# Fitting an antibody to an InsJ-like helix-turn-helix domain

The surface this antibody covers is a helical face with an exposed phenylalanine, bordered by lysines, arginines and polar loops. It belongs to an insertion element IS150 protein InsJ-like helix-turn-helix domain-containing protein from Coriobacteriales. All structures and binding effects described here are computed predictions, not experimental measurements.

The target sequence is: MPVMKGETRNSYPFETKMSAVKAHVEDGMTSAEAMKAYGIKSKSAFFRWCATYRDEGEDSLKPRKRGRPPKKRQ

The starting antibody Fv, our first lead, is: VH: QVQLVQSGAEVKKPGSSVKVSCKASGGTSTEVAYHWVRQAPGQGLEWMGEIILIDGSTDYNQRFKGRVTITADESTSTAYMELSSLRSEDTAVYYCARGPVFSNTLDGLIWGQGTLVTVSS VL: DIVMTQTPLSLSVTPGQPASISCRSSQSLEDSDGINILHWYLQKPGQSPQLLIYEASNRASGVPDRFSGSGSGTDFTLKISRVEAEDVGVYYCMQMLLSPYTFGQGTKLEIK

This is the structural model for those sequences.
């Protein structure tokens, strides 16, 4: 079974985030379908990942060494 | 700057439907969502639902039990909200709002002027 | 549904004095990235709502620095350091963590 289990309660593995984001952004799944397929519970985080991915590419979703500030908005 | 102009006030009878339009002027991004929020006279704000423009995905407040339908027409830059089986408690000002799909803040949302819908016998 | 509870529901303030509004949620508003998805709006008389504070503590563009937000989890506060006449209206907190997105009942601020 398992999988990917983050030790922190609100973390998702990079692979899960990236796969869910690509399913929506690149492969044409709706946001609802992609979140369900990959077990993503947080709509706000999911859309933030999608926006960041569109702007900055794959590396933007990797865990950071020192916390994660949100990206600035335009 | 994008501007949202909503259709005019309406008076409706119980049991009928109303469809409110919200036209965006100016350039647009496929990375936007439209939200509908209503406010009964003297009352607070109530979120009704959203549509994400790029994939047509909708999400509705279950309080309305399928009475609300939100659509968008990209060719005319217009979003619509239809509320069916109207009741007197549906009398309210209906607002549309538009912003980024990651609108976890509604930050940067542009709000329409509101549309009064009155439901009375 | 996440219930949002504001206190007080009405507030009468002498100009120049501070004001503080509390918003409590029925469950944590922290998302999986650790961000509190709690926003504050002001609806001035006859106007559409306008955003004051997003994600608990960030001032929206053009909002005076006398407005500040704080809090996390389930307990949030909006403060106005010195109330001015233009601050009159109804203040709402809103959560956008989980659908359906919900607002507090509103806090009407008046000048006394």
């Amino acid at each position: 079974m398992p999988v990917m289990k983050g030790e922190t309660r609100n973390s998702y593995p990079f692979e899960t985030k990236m796969s869910a984001v690509k399913a929506h952004v690149e492969d044409g799944m709706t946001s609802a379908e992609a979140m369900k397929a990959y077990g993503i519970k947080s709509k706000s985080a999911f859309f933030r990942w999608c926006a960041t991915y569109r702007d900055e590419g794959e590396d933007s979703l990797k865990p950071r060494k020192r916390g994660r500030p949100p990206k600035k908005r335009q | 700057q994008v501007q949202l102009v909503q259709s005019g006030a309406e008076v409706k009878k119980p049991g009928s439907s109303v469809k409110v339009s919200c036209k965006a002027s100016g350039g647009t991004s496929t990375e936007v969502a439209y939200h509908w929020v209503r406010q009964a006279p003297g009352q607070g704000l109530e979120w009704m639902g959203e549509i994400i423009l790029i994939d047509g995905s909708t999400d509705y407040n279950q309080r309305f039990k399928g009475r609300v339908t939100i659509t968008a027409d990209e060719s005319t830059s217009t979003a619509y909200m239809e509320l069916s089986s109207l009741r007197s408690e549906d009398t309210a000002v209906y607002y549309c709002a538009r912003g980024p799909v990651f609108s976890n803040t509604l930050d940067g949302l542009i709000w329409g002027q509101g549309t009064l819908v009155t439901v009375s016998s | 549904d996440i219930v949002m509870t504001q206190t007080p529901l009405s507030l009468s303030v002498t100009p120049g004095q501070p004001a503080s509004i509390s918003c409590r949620s029925s469950q944590s508003l922290e998302d999986s990235d650790g961000i509190n998805i709690l926003h504050w709006y002001l609806q001035k008389p006859g106007q559409s709502p306008q955003l004051l504070i997003y994600e608990a503590s960030n001032r929206a563009s053009g909002v005076p620095d006398r407005f500040s937000g704080s809090g996390s989890g389930t307990d949030f506060t909006l403060k106005i350091s010195r109330v001015e006449a233009e601050d009159v209206g109804v203040y709402y907190c809103m959560q956008m963590l989980l659908s359906p997105y919900t607002f507090g009942q509103g806090t009407k601020l008046e000048i006394k």

HC and LC mark the antibody's heavy and light chains, and residues without either prefix belong to the target. Numbering runs sequentially along each chain.

## The helical face and the H24 edge

HC F102 rests against F47, R48 and A51, while HC N104 hydrogen-bonds to R73. Is there any binding penalty from HC F102Y/N104D? None is predicted, and no bonus either, so the lead stays. The tyrosine keeps the same neighbors and adds S44, while the aspartate has no steady partner. This suggests that either aromatic ring suits the helix and that the R73 bond is dispensable.

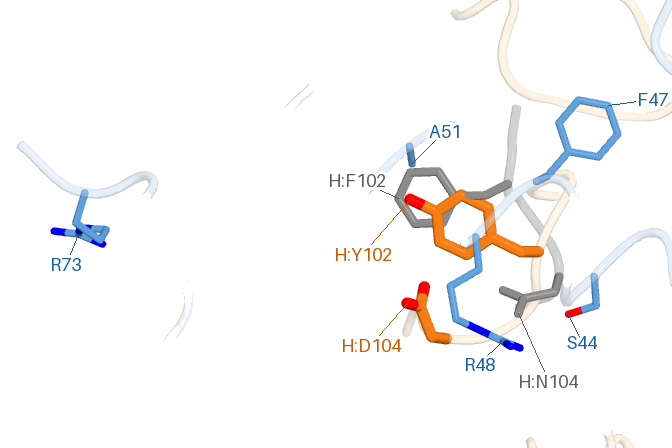
HC F102Y/N104D beside S44, F47, R48, A51 and R73, with old side chains in gray, new ones in orange and target residues in blue. Only one of the repeated predictions is pictured each time, with dashes for its possible hydrogen bonds; the text goes by what most predictions agree on, which may be fewer bonds.

HC T30 has no lasting target contact, and HC I54 only grazes R54. Is the HC T30N/I54Y variant worse at binding than the current lead? No, it is predicted to be better, and both mutations carry forward. The antibody shifts, HC Y54 packs against H24 and hydrogen-bonds to it, and HC S57 engages A32. HC N30 still has no steady partner, so the tyrosine, offering both a ring and a hydroxyl, is the likelier contributor, though the two mutations are not tested apart.

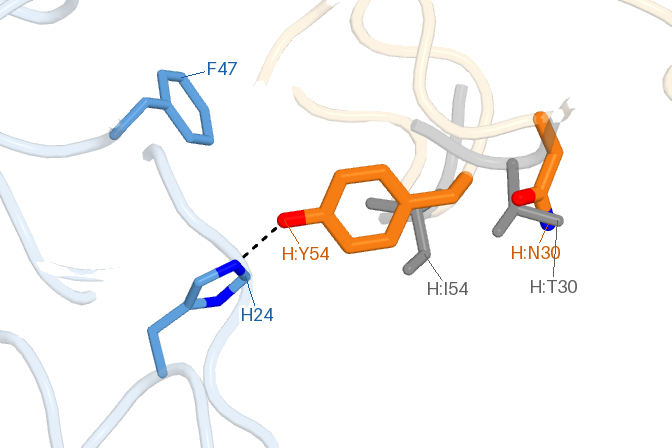
HC T30N/I54Y with H24 and F47, the earlier antibody overlaid on the new pose.

## The loops around N10 and K41

HC L53 makes no steady contact, and LC L98 lies against K41. Does HC L53Q/LC L98Y favor or disfavor binding? It favors binding in the model and becomes the current lead. HC Q53 remains uninvolved, while LC Y98 packs against K41 and S42 and hydrogen-bonds to N10. A tyrosine may help by spanning two target loops, with a polar tip that leucine lacks.

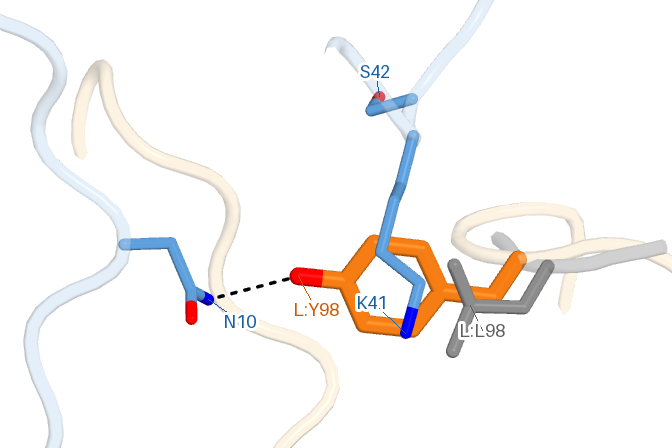
LC L98Y with N10, K41 and S42.

HC E31 forms a salt bridge with R54, and LC Y98 now links N10 to K41 and S42. Does HC E31D/LC Y98L raise binding? It doesn't; predicted binding falls sharply. The shorter acid pairs with R73 instead of R54, and the leucine keeps only K41. Both losses could contribute.

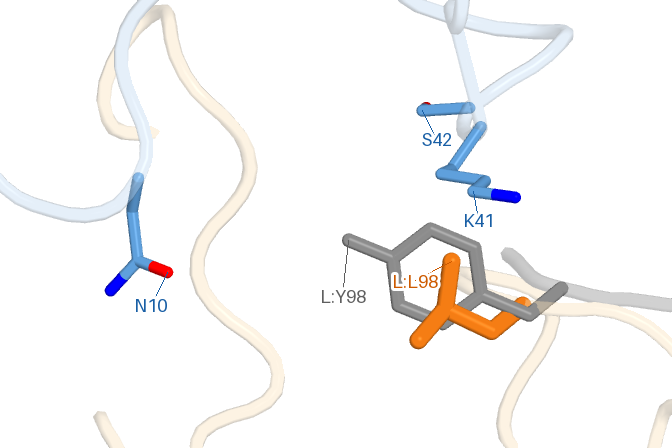
LC Y98L with N10, K41 and S42.

In the current lead, HC F102 covers F47, C50, A51 and R54, and LC Y98 holds its loop contacts. Does HC F102Y/LC Y98L carry a binding penalty? Yes, the model predicts one. HC Y102 touches F47, A51 and R73 and hydrogen-bonds to R54. LC L98 packs against R9 and K41, and LC Q27 gains a bond to R9, but the tyrosine's bond to N10 is gone. Since HC F102Y looks harmless in the first variant, the leucine is the likelier cause.

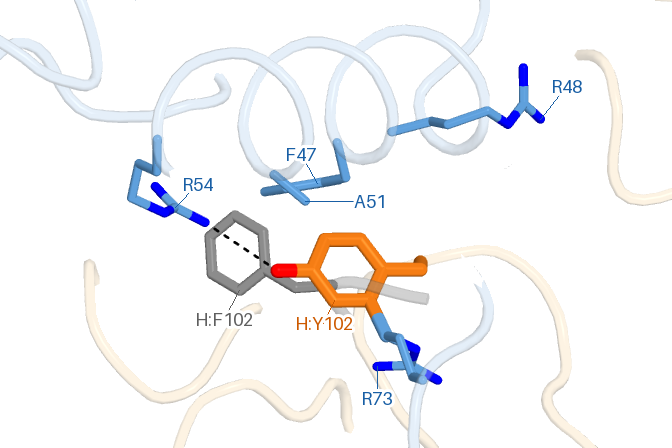
HC F102Y with F47, R48, A51, R54 and R73, the earlier antibody overlaid on the new pose.

## The charges at K43 and R48

HC E50 lies along K43 and forms a salt bridge with it, while HC F102 sits on the F47 patch. Is HC E50D/F102Y worse at binding than the current lead? No, it is predicted to be about equivalent, and the lead is unchanged. The aspartate keeps the salt bridge without the packing, and the tyrosine rests on F47 and R48. Both conservative swaps appear tolerable.

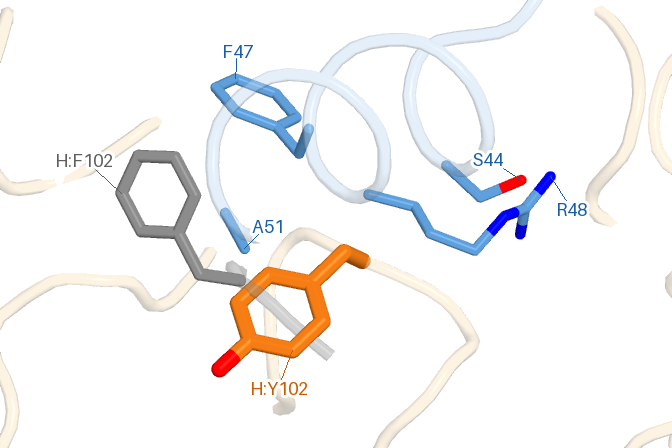
HC F102Y with S44, F47, R48 and A51, the earlier antibody overlaid on the new pose.

HC D55 touches T30 and hydrogen-bonds to the side chain and backbone of S31. LC D33 pairs with R48 and hydrogen-bonds to W49. Does HC D55N/LC D33G help or hinder binding? It strongly hinders predicted binding, and the model cannot place the antibody reliably. There are no new contacts to interpret, but removing two negative charges from well-connected positions is plausibly costly against such a basic target.

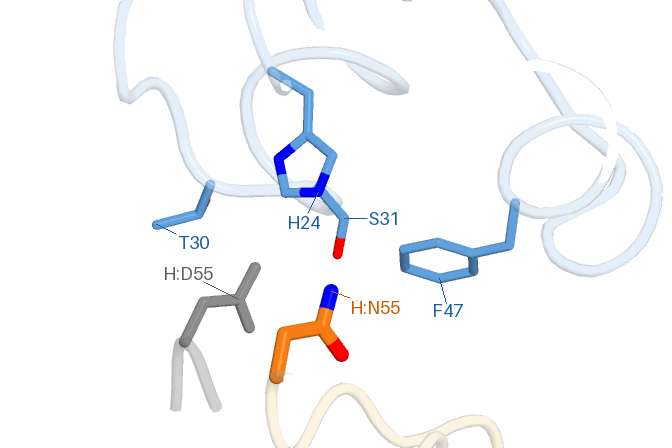
HC D55N with H24, T30, S31 and F47.

HC E50 still packs and pairs with K43, whereas LC M96 just brushes S44. Does HC E50I/LC M96E raise binding? It does in the prediction, and this variant becomes the current lead. HC I50 packs against K43, which keeps a salt bridge to HC D59, and LC E96 still only brushes S44. These contacts do not clearly explain the gain. Isoleucine may suit the lysine's hydrocarbon stem while the new glutamate preserves the antibody's net charge.

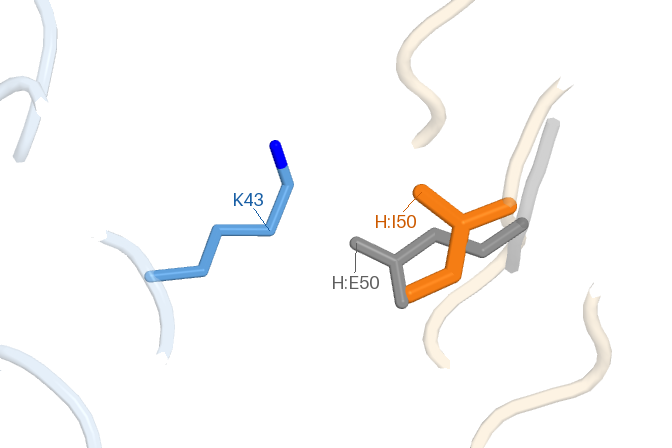
HC E50I with K43.

HC F102 spans F47, C50, A51 and R54, and LC D31 forms a salt bridge with R48. Is there any binding cost to HC F102M/LC D31E? Yes, a large predicted one. The methionine touches F47, R48, A51 and R73, and the glutamate keeps R48 and adds A45. Elsewhere, however, HC E31 loses R54, HC N104 loses R48, and LC Y98 loses its N10 bond. Replacing a flat ring with a flexible chain, lengthening the acid, or both may disturb the wider fit.

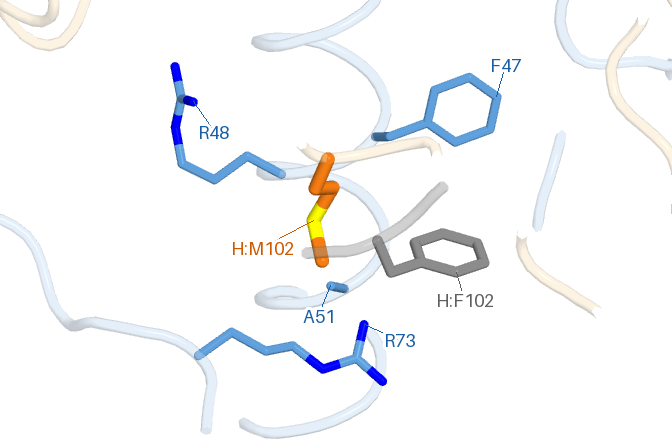
HC F102M with F47, R48, A51 and R73, the earlier antibody overlaid on the new pose.

## The surface under CDR-H2

HC D55 touches T30 and bonds to S31, while HC S57 hydrogen-bonds to S31 and the backbone of A32. Does HC D55E/S57T favor or disfavor binding? It heavily disfavors modelled binding, leaving no trustworthy arrangement of the complex. Charge and hydroxyl are both retained, so geometry is the likely problem. Hydrogen bonds to a backbone may leave little room for a longer acid or an extra methyl group.

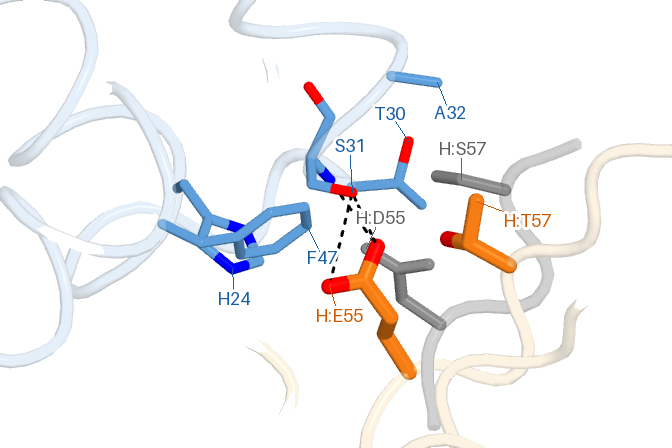
HC D55E/S57T with H24, T30, S31, A32 and F47.

HC I52 leans on F47, and HC Y54 packs and hydrogen-bonds with H24. Does HC I52N/Y54Q strengthen binding? It doesn't; binding is predicted to be far weaker, and the antibody's position becomes uncertain. Amides can form hydrogen bonds, but they probably cannot replace the nonpolar surface that these two side chains supply.

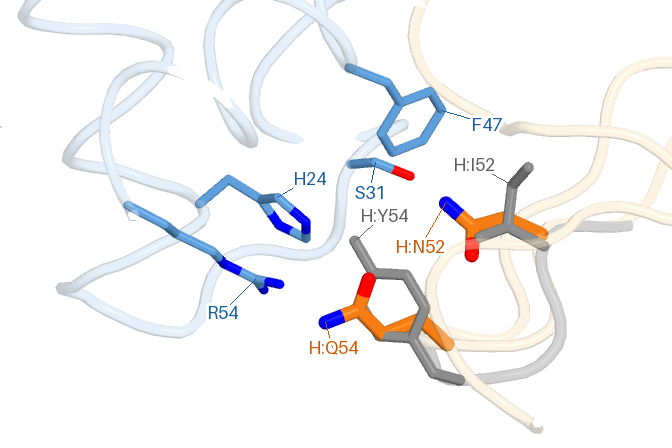
HC I52N/Y54Q with H24, S31, F47 and R54, the variant overlaid on the earlier pose.

With HC Y54 on H24 and HC F102 on the F47 patch, is HC Y54I/F102Y a poorer binder than the current lead? Yes, it is predicted to be worse. The isoleucine finds no steady partner, HC Y102 settles on S44, F47, R48 and A51, and LC Y98 loses its N10 bond. Because HC F102Y also appears in neutral variants, losing the H24 contact is the more plausible explanation.

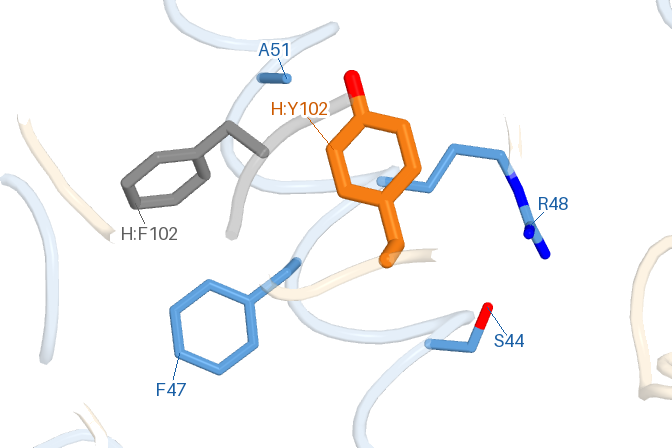
HC F102Y with S44, F47, R48 and A51, the earlier antibody overlaid on the new pose.

## The rim and the F47 patch

HC D59 packs against K43 and forms a salt bridge with it, while LC Y98 joins N10 and K41. Is there a binding penalty from HC D59E/LC Y98M? Yes, computed binding drops. The glutamate keeps the salt bridge but loses the packing, and the methionine makes only glancing contact with K41. Like leucine, methionine has no hydroxyl to offer N10, which may explain the drop, though the longer acid could share the blame.

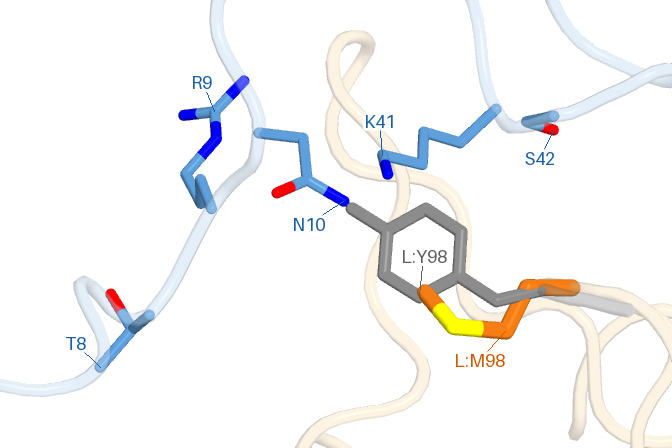
LC Y98M with T8, R9, N10, K41 and S42.

HC Y54 engages H24, and LC Y98 engages N10 and K41. Does HC Y54I/LC Y98L work for or against binding? It works strongly against predicted binding. The isoleucine has no steady contact, the leucine keeps only K41, and the antibody shifts. HC S57 loses its bond to the S31 backbone, and HC F102 moves off C50 toward S44 and R48. The two tyrosines may together hold the antibody in register.

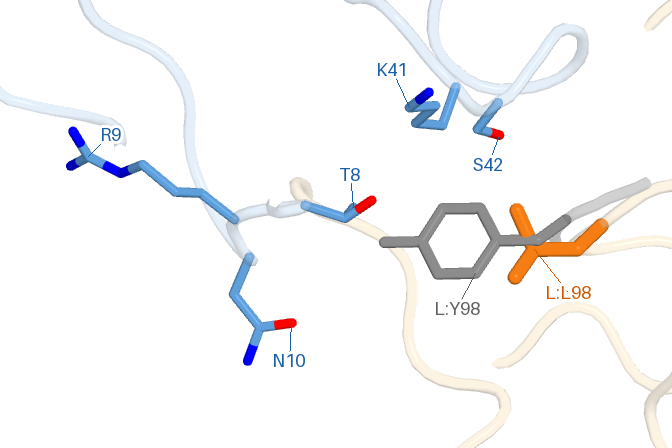
LC Y98L with T8, R9, N10, K41 and S42.

HC V101 and HC F102 both press on F47, with the ring also covering C50, A51 and R54. Does HC V101R/F102E raise binding? It doesn't; it greatly lowers predicted binding, and no dependable pose emerges. Burying charged groups against a phenylalanine strips them of water with little in return, which probably outweighs any attraction between the glutamate and nearby arginines.

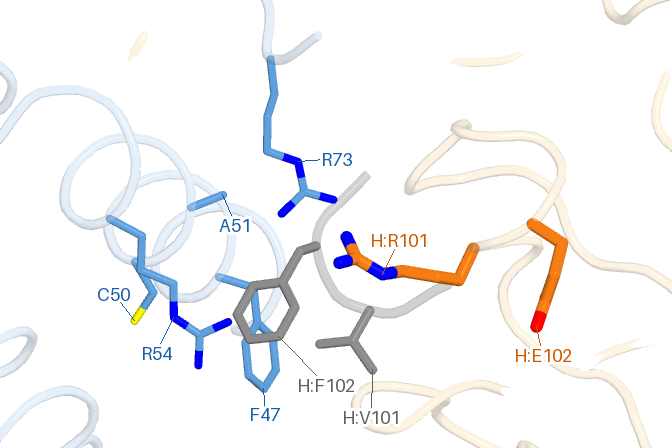
HC V101R/F102E with F47, C50, A51, R54 and R73, the variant overlaid on the earlier pose.

## The whole interface

The best design combines HC T30N/E50I/L53Q/I54Y with LC M96E/L98Y. It is predicted to bind far better than the start, and its interface is modelled with confidence.

Its sequence is: VH: QVQLVQSGAEVKKPGSSVKVSCKASGGTSNEVAYHWVRQAPGQGLEWMGIIIQYDGSTDYNQRFKGRVTITADESTSTAYMELSSLRSEDTAVYYCARGPVFSNTLDGLIWGQGTLVTVSS VL: DIVMTQTPLSLSVTPGQPASISCRSSQSLEDSDGINILHWYLQKPGQSPQLLIYEASNRASGVPDRFSGSGSGTDFTLKISRVEAEDVGVYYCMQELYSPYTFGQGTKLEIK

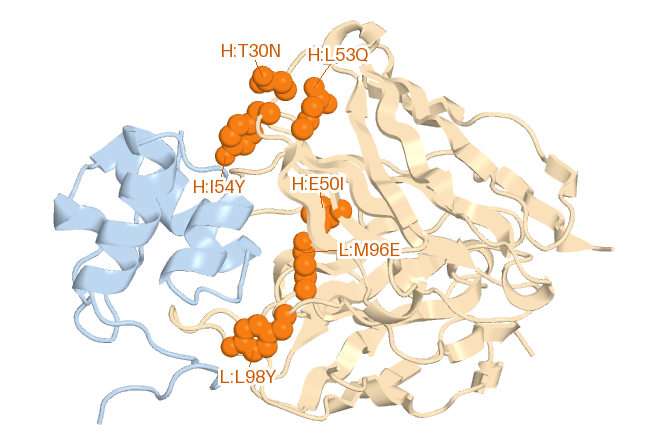
The final complex, with the target in pale blue, the antibody in pale orange and side chains that differ from the start as orange spheres.

Every variant changes two residues, so preferences at single positions are inferences. At the center, the predictions favor nonpolar cover for F47 from HC I52, HC V101 and an aromatic ring at HC 102, either phenylalanine or tyrosine. At the edges, they favor tyrosines that can both pack and hydrogen-bond: HC Y54 at H24, and LC Y98 at N10 and K41.

Around these, the favored design places acids opposite the target's positive charges, with HC E31 at R54, HC D59 at K43, and LC D31 and LC D33 at R48. HC 50 can be hydrophobic, at least alongside LC E96. The short side chains of HC D55 and HC S57 suit the stretch from T30 to A32.

The predictions argue against charged or amide side chains on F47 and against replacing the interface rings with nonaromatic residues. They also counsel care with side-chain length, since a mutation that preserves a charge may not preserve the fit.